# Editing a minibinder against bacterial TsaE

A glycine, lacking a side chain, left a shallow hollow in the helix at this site on TsaE, a bacterial protein of tRNA threonylcarbamoyladenosine biosynthesis. Beside that helix ran an exposed strand edge. Every structure and outcome described here was predicted by a model, and none was measured.

Target sequence: MQPDGVTPDLVFDRVSTAALEGVTKTMLNQIGAYRVCVLQGEMGSGKTTLVKAFGKALGVVDTMASPTFSLVNEYATKSGDRIYHFDLYRLKSANEVFDIGAEEYLYSGKYCFVEWPEKILTLLPEEYAEIRITVEDEHHRTIEFLLHGRKEEKRV

Starting 65-residue binder: SDDDPQVAALRAIVESFLEDGFKLTPVIIPPVEDGDTDYTIALLEATDKDGRVVARIRMTARKRR

Predicted structure:
Amino acid sequence: MQPDGVTPDLVFDRVSTAALEGVTKTMLNQIGAYRVCVLQGEMGSGKTTLVKAFGKALGVVDTMASPTFSLVNEYATKSGDRIYHFDLYRLKSANEVFDIGAEEYLYSGKYCFVEWPEKILTLLPEEYAEIRITVEDEHHRTIEFLLHGRKEEKRV
Amino acid sequence: SDDDPQVAALRAIVESFLEDGFKLTPVIIPPVEDGDTDYTIALLEATDKDGRVVARIRMTARKRR
Repeated sequence: MQPDGVTPDLVFDRVSTAALEGVTKTMLNQIGAYRVCVLQGEMGSGKTTLVKAFGKALGVVDTMASPTFSLVNEYATKSGDRIYHFDLYRLKSANEVFDIGAEEYLYSGKYCFVEWPEKILTLLPEEYAEIRITVEDEHHRTIEFLLHGRKEEKRV
Repeated sequence: SDDDPQVAALRAIVESFLEDGFKLTPVIIPPVEDGDTDYTIALLEATDKDGRVVARIRMTARKRR
């Protein structure tokens, strides 16, 4: 959690693997109409595992894996829709992101799950979800969820 | 009532974890907001059949600016 008063909308503590389905369903409900979701956390924190859980909840029919050579993988869902999985760990510069046409994915209206988003923050739509994963111990994680660009209700 | 986004979020949490077979235990937290910009709306604990905690869920509200 950042020390500067940015409070997540949801915090899941002591998350074990058994809880991942409930955690991802909850976050998908809160995401609503948002489609871009960035994932932050150290190597080995479980970002890809969480993306796979999102894929399962969304009905992805293919085996998911982190992109090794490309920066983005596309997966079909049972409904005939598509989702995109970015892994930008190997990204050397933002220019590589432009070369693959990342904006077309990010603004496609399809779910985009982005690991290691730091070099593309300026390309993100105004409305996106942020997930931060912190390791508590070998079997447990903290998962923090925050919606960006959410319009406030009018003051009455 | 059931239109409240915070109530809808809480209901979604409950439905998701109960569908997975977990027990949910609410934690009663007396809300104290004395100039703080953020506060906890709800805290729930999900446990499996053996009583092991599989997640704790904290829902918060951010003060508008």

The binder's first helix lay across that glycine, target Gly22, while its third strand paired with the target's edge from Asp9 to Ser16. Each mutant was compared with the reference, the best design up to that point. Edited residues always belong to the binder.

1. Alanine in place of Glu19, with threonine in place of Val54, was predicted to be harmful. Helical Glu19 had formed a salt bridge with target Lys25, and strand residue Val54 had rested on target Ala19. The mutant could not be placed reliably, so it was unclear whether the lost charge or the added polarity mattered more.

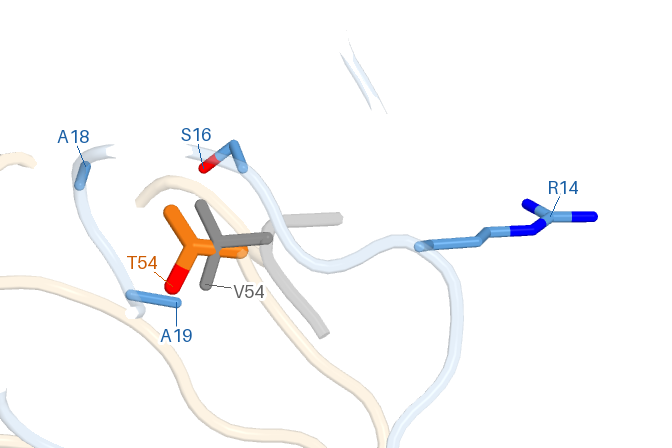
Threonine in place of Val54 near target Ser16, Ala18 and Ala19, with the old side chain gray, the new one orange and target residues blue. Here and below, any dashes link polar atoms that lie close in one sampled model; the discussion ignores those that don't recur across predictions.

2. With glutamate in place of Ser16 and glycine in place of Phe22, computed binding went down, and the binder's position became uncertain. Its Ser16 had faced target Gly22 and Lys25, and its loop residue Phe22 had covered target Ala18. Crowding a charge against the helix or removing the ring could each have been costly.

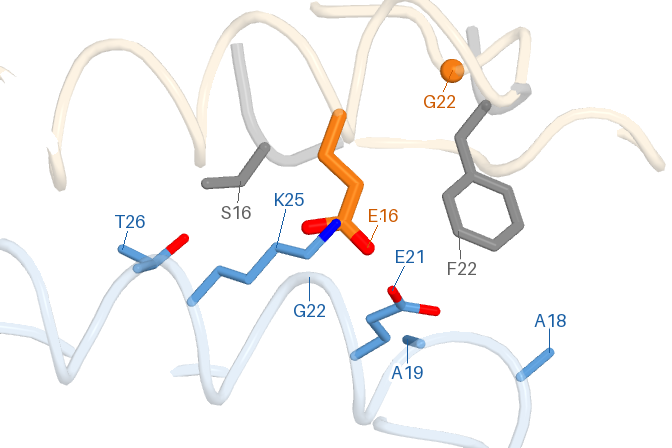
Glutamate in place of Ser16 and glycine in place of Phe22, overlaid on the earlier pose near target Ala18, Gly22 and Lys25.

3. Aspartate in place of Val53, leucine in place of Ile57, histidine in place of Arg58 and tyrosine in place of Arg64 were together predicted to be harmful. No dependable complex emerged. The outer two were peripheral loop positions, but Ile57 and Arg58 had lain against target Phe12 and Val11, so the central strand may have been disturbed.

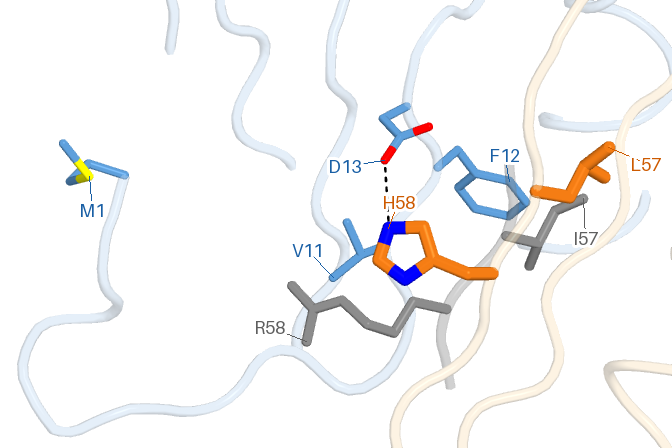
Histidine in place of Arg58 and leucine in place of Ile57, near target Val11, Phe12 and Asp13.

4. Methionine in place of Arg58 and leucine in place of Arg62 sent computed binding down, leaving no trustworthy pose. Arg58 had paired backbones with target Val11, and Arg62 had formed a salt bridge with target Asp9. Removing positive charge beside an acidic strand was a plausible cause.

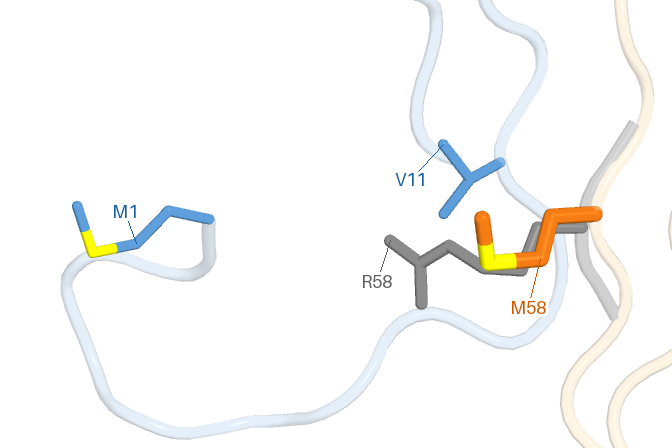
Methionine in place of Arg58, near target Met1 and Val11.

5. Alanine in place of Ser16, with arginine in place of Lys63, was predicted to be very helpful. Binder Ala16 still touched target Lys25, though no longer Gly22, and position 63 had no lasting contact before or after. The contacts did not explain the gain, but alanine favors helices and spares a hydroxyl from burial. This mutant became the reference.

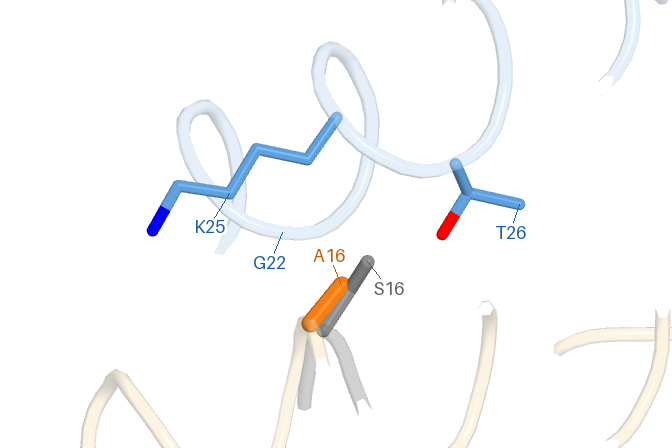
Alanine in place of Ser16, facing target Gly22, Lys25 and Thr26.

6. Computed binding went up with isoleucine in place of Ala16 and isoleucine in place of Val53, and both were kept. Ile16 reached target Gly22 as well as Lys25, probably filling the hollow better, while position 53 still only grazed target Arg14. The gain came although binder Glu19 lost its salt bridge and binder Ala12 left target Asn29.

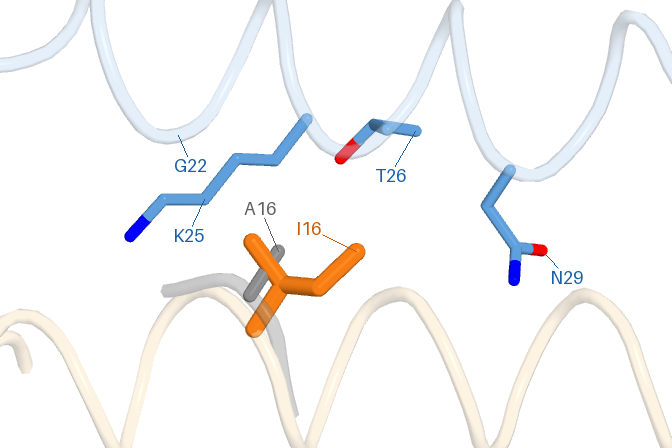
Isoleucine in place of Ala16, facing target Gly22, Lys25 and Thr26.

7. Isoleucine in place of Val54 and arginine in place of Met59 were predicted to be very harmful. Ile54 added contact with target Ala18, and Arg59 hydrogen-bonded to target Gln30 while staying on Leu10. However, binder Phe22 left target Ala19, and binder Arg56 lost a salt bridge to target Asp13. A charge against nonpolar Leu10 may also have been unfavorable.

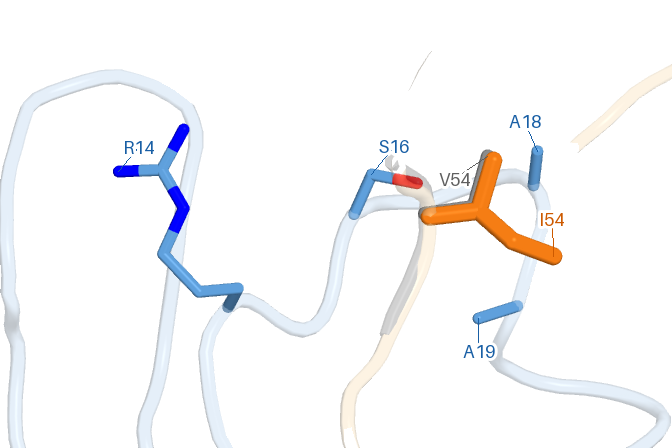
Isoleucine in place of Val54, near target Ser16, Ala18 and Ala19.

8. Threonine in place of Ile16, with leucine in place of Phe17, drove computed binding far down, and no convincing pose remained. Both original residues had covered target Gly22, with Phe17 extending to target Val23. Smaller side chains, one of them polar, probably covered this patch less well.

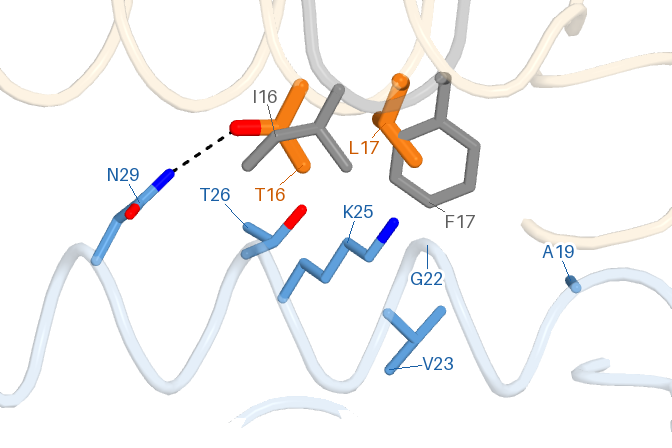
Threonine in place of Ile16 and leucine in place of Phe17, near target Gly22, Val23 and Lys25.

9. Tyrosine in place of Phe17 and methionine in place of Arg58 were predicted to be very harmful, leaving the binding position unresolved. Tyrosine's hydroxyl may have found no partner near target Gly22 and Val23. Yet Met58, opposite target Val11, had also appeared in mutant 4, so either edit could have been responsible.

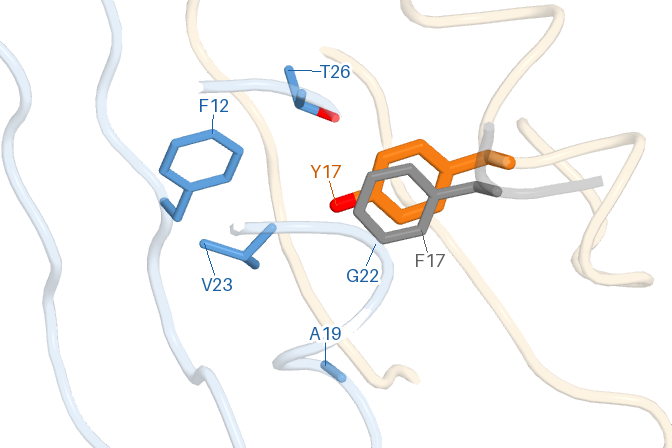
Tyrosine in place of Phe17, near target Phe12, Gly22 and Val23.

10. Isoleucine in place of Thr37, alanine in place of Val54, asparagine in place of Thr60 and histidine in place of Arg62 were jointly predicted to be helpful. Arg62 had by then only brushed the target, whereas His62 hydrogen-bonded to target Asp9 and the Thr7 backbone, possibly securing the strand's end. Ala54 gave up target Ala19 but remained paired with target Ser16. Asn60 kept most of threonine's contacts, and position 37 stayed clear of the target. All four entered the reference.

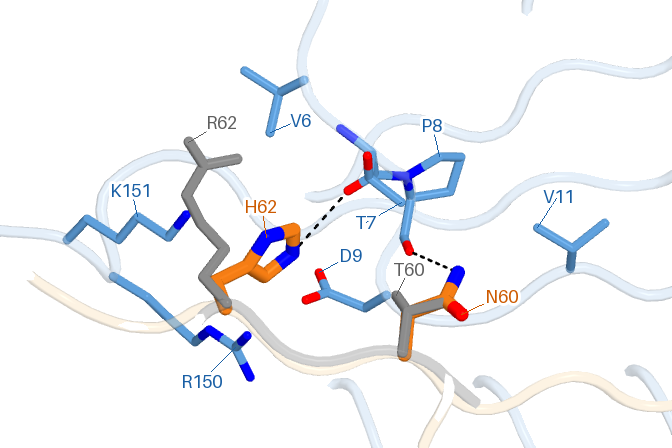
Asparagine in place of Thr60 and histidine in place of Arg62, near target Thr7, Pro8 and Asp9.

11. Leucine in place of Asp20, with isoleucine in place of Ala54, was predicted to be harmless, and the reference stood. Helical Asp20 had bonded to target Lys25 and the Gly22 backbone, but sat near the like charge of target Glu21. Leucine exchanged both attraction and repulsion for simple contact with Glu21. Ile54 reached target Ala18 and Ala19 as binder Phe22 left Ala19, apparently another even trade.

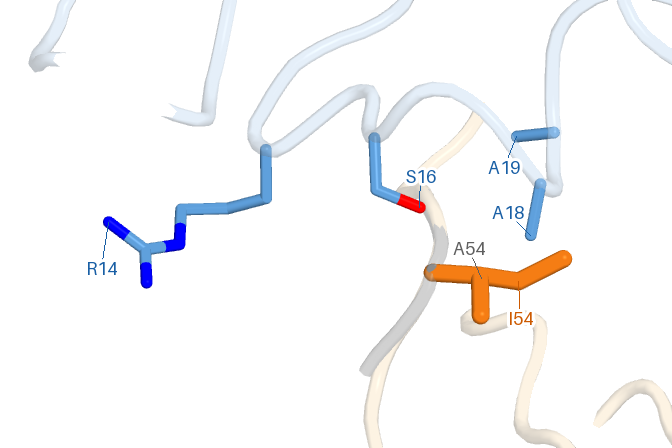
Isoleucine in place of Ala54, near target Ser16, Ala18 and Ala19.

12. With serine in place of Ala9, valine in place of Ile16, arginine in place of Phe22 and glutamine in place of Arg58, computed binding went down steeply. Ser9 hydrogen-bonded to target Gln30, and Gln58 stayed on target Val11. But Val16 missed target Thr26, which isoleucine had reached, and Arg22 traded packing on target Ala18 and Ala19 for a hydrogen bond. Binder Asp20 lost its bonds and Ala54 its backbone pairing, suggesting that this end had loosened.

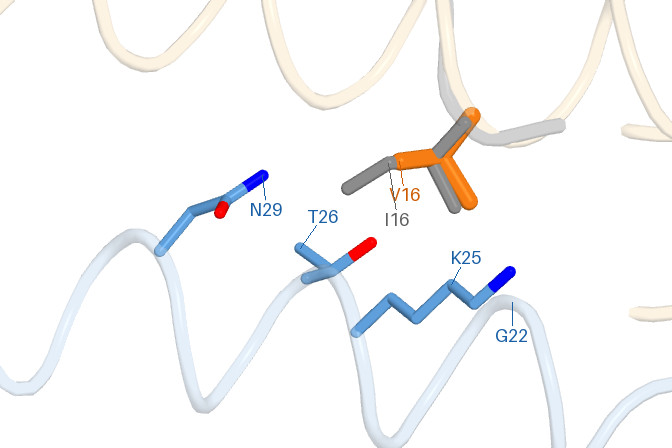
Valine in place of Ile16, facing target Gly22, Lys25 and Thr26.

13. Glutamine in place of Ala54, tryptophan in place of Ile57, phenylalanine in place of Arg58 and glutamine in place of His62 were predicted to be very harmful. All lay along the pairing strand, and no reliable pose was found. Tryptophan may have been too bulky against target Phe12, though no edit was isolated.

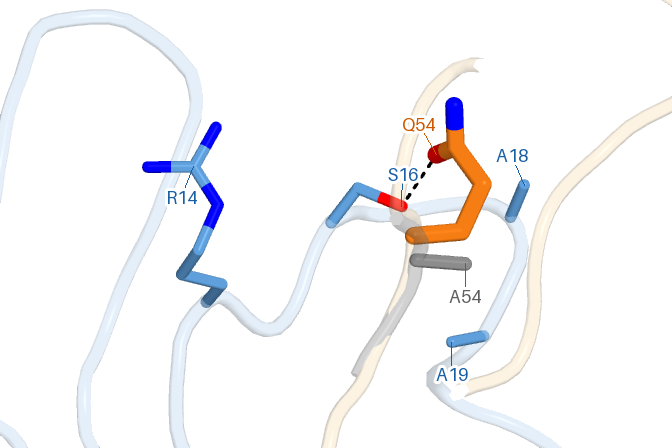
Glutamine in place of Ala54, near target Arg14, Ser16 and Ala19.

14. Computed binding held steady with leucine in place of Asp20 and valine in place of Ala55, and neither was kept. Leu20 made the same exchange as before. On the strand, Val55 extended from target Val15 to Phe12 and Ala19, but binder Phe22 and Arg56 lost packing, perhaps offsetting this.

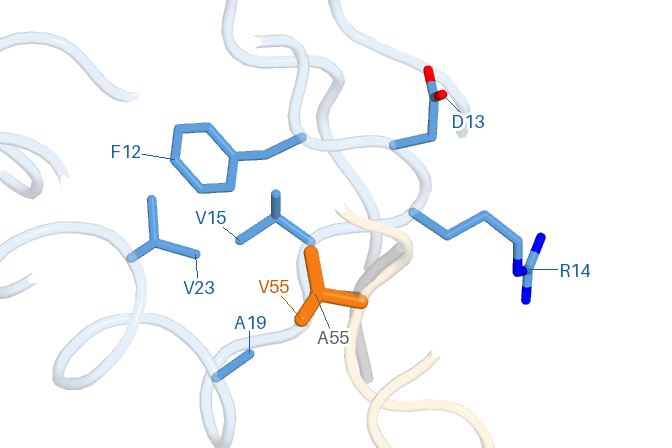
Valine in place of Ala55, near target Phe12, Val15 and Ala19.

15. Isoleucine in place of Asn60 and proline in place of His62 were predicted to be harmful. Ile60 preserved backbone pairing with target Asp9 but lost the hydrogen bond to target Pro8. Proline, unable to donate hydrogen bonds, gave up histidine's hold on target Thr7 and Asp9. A new salt bridge from binder Arg58 to target Asp13 did not compensate.

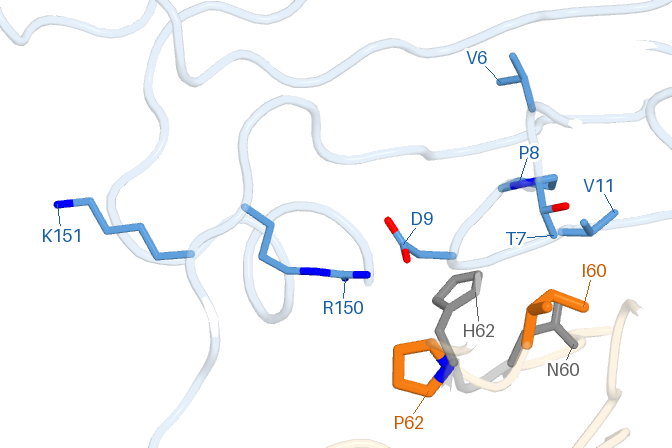
Isoleucine in place of Asn60 and proline in place of His62, near target Thr7, Pro8 and Asp9.

16. Valine in place of Ala55, with isoleucine in place of Asn60, was predicted to be harmless but brought no gain. Val55 again made broader contact, and Ile60 lay against target Thr7 and Pro8. Since isoleucine was tolerated here, proline was the likelier cause of the previous decline.

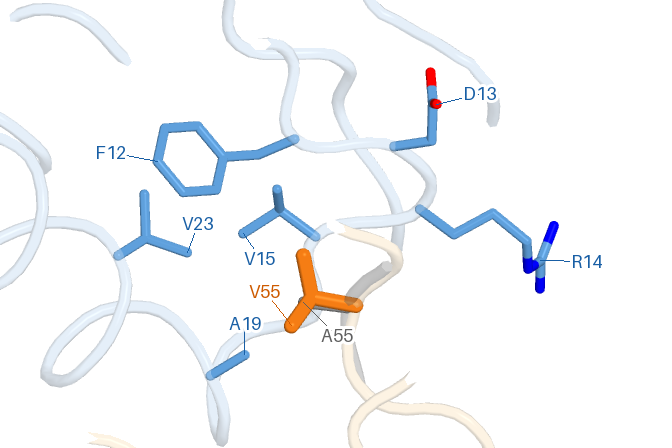
Valine in place of Ala55, near target Phe12, Val15 and Val23.

Mutant 10, carrying forward edits from mutants 5 and 6, was the best overall. Its interface was confidently modelled, and its predicted binding was far better than the starting design's.

Final sequence: SDDDPQVAALRAIVEIFLEDGFKLTPVIIPPVEDGDIDYTIALLEATDKDGRIAARIRMNAHRRR

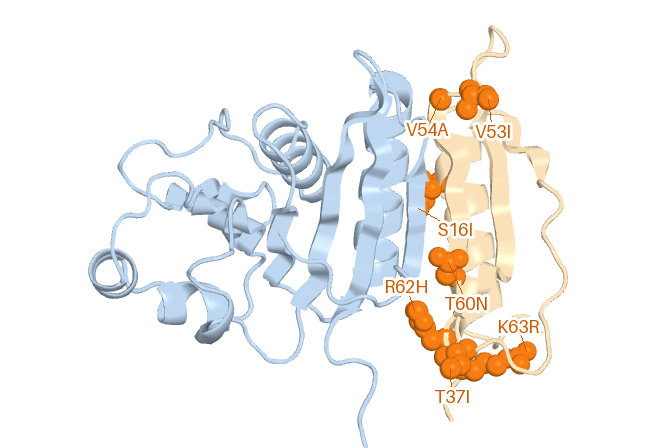
The final complex, with the target pale blue, the binder pale orange and side chains that differ from the start as orange spheres.

The predictions favored nonpolar cover for the target helix: binder Ile16 and Phe17 over target Gly22, Ile13 on target Thr26, and Phe22 on target Ala18 and Ala19. They also favored continuous strand pairing, with binder Ile57 and Met59 against target Phe12 and Leu10, Arg56 and Arg58 near target Asp13, and a hydrogen-bonding residue such as His62 beside target Thr7 and Asp9. Binder positions 20, 55 and 60 tolerated larger or more nonpolar side chains without predicted benefit.

The predictions argued against polar residues at binder positions 16 and 17, losing the Phe22 ring, arginine at 59 and proline at 62. Every mutant that replaced Arg58 also fared worse. Because edits always came in groups, these preferences remained inferences.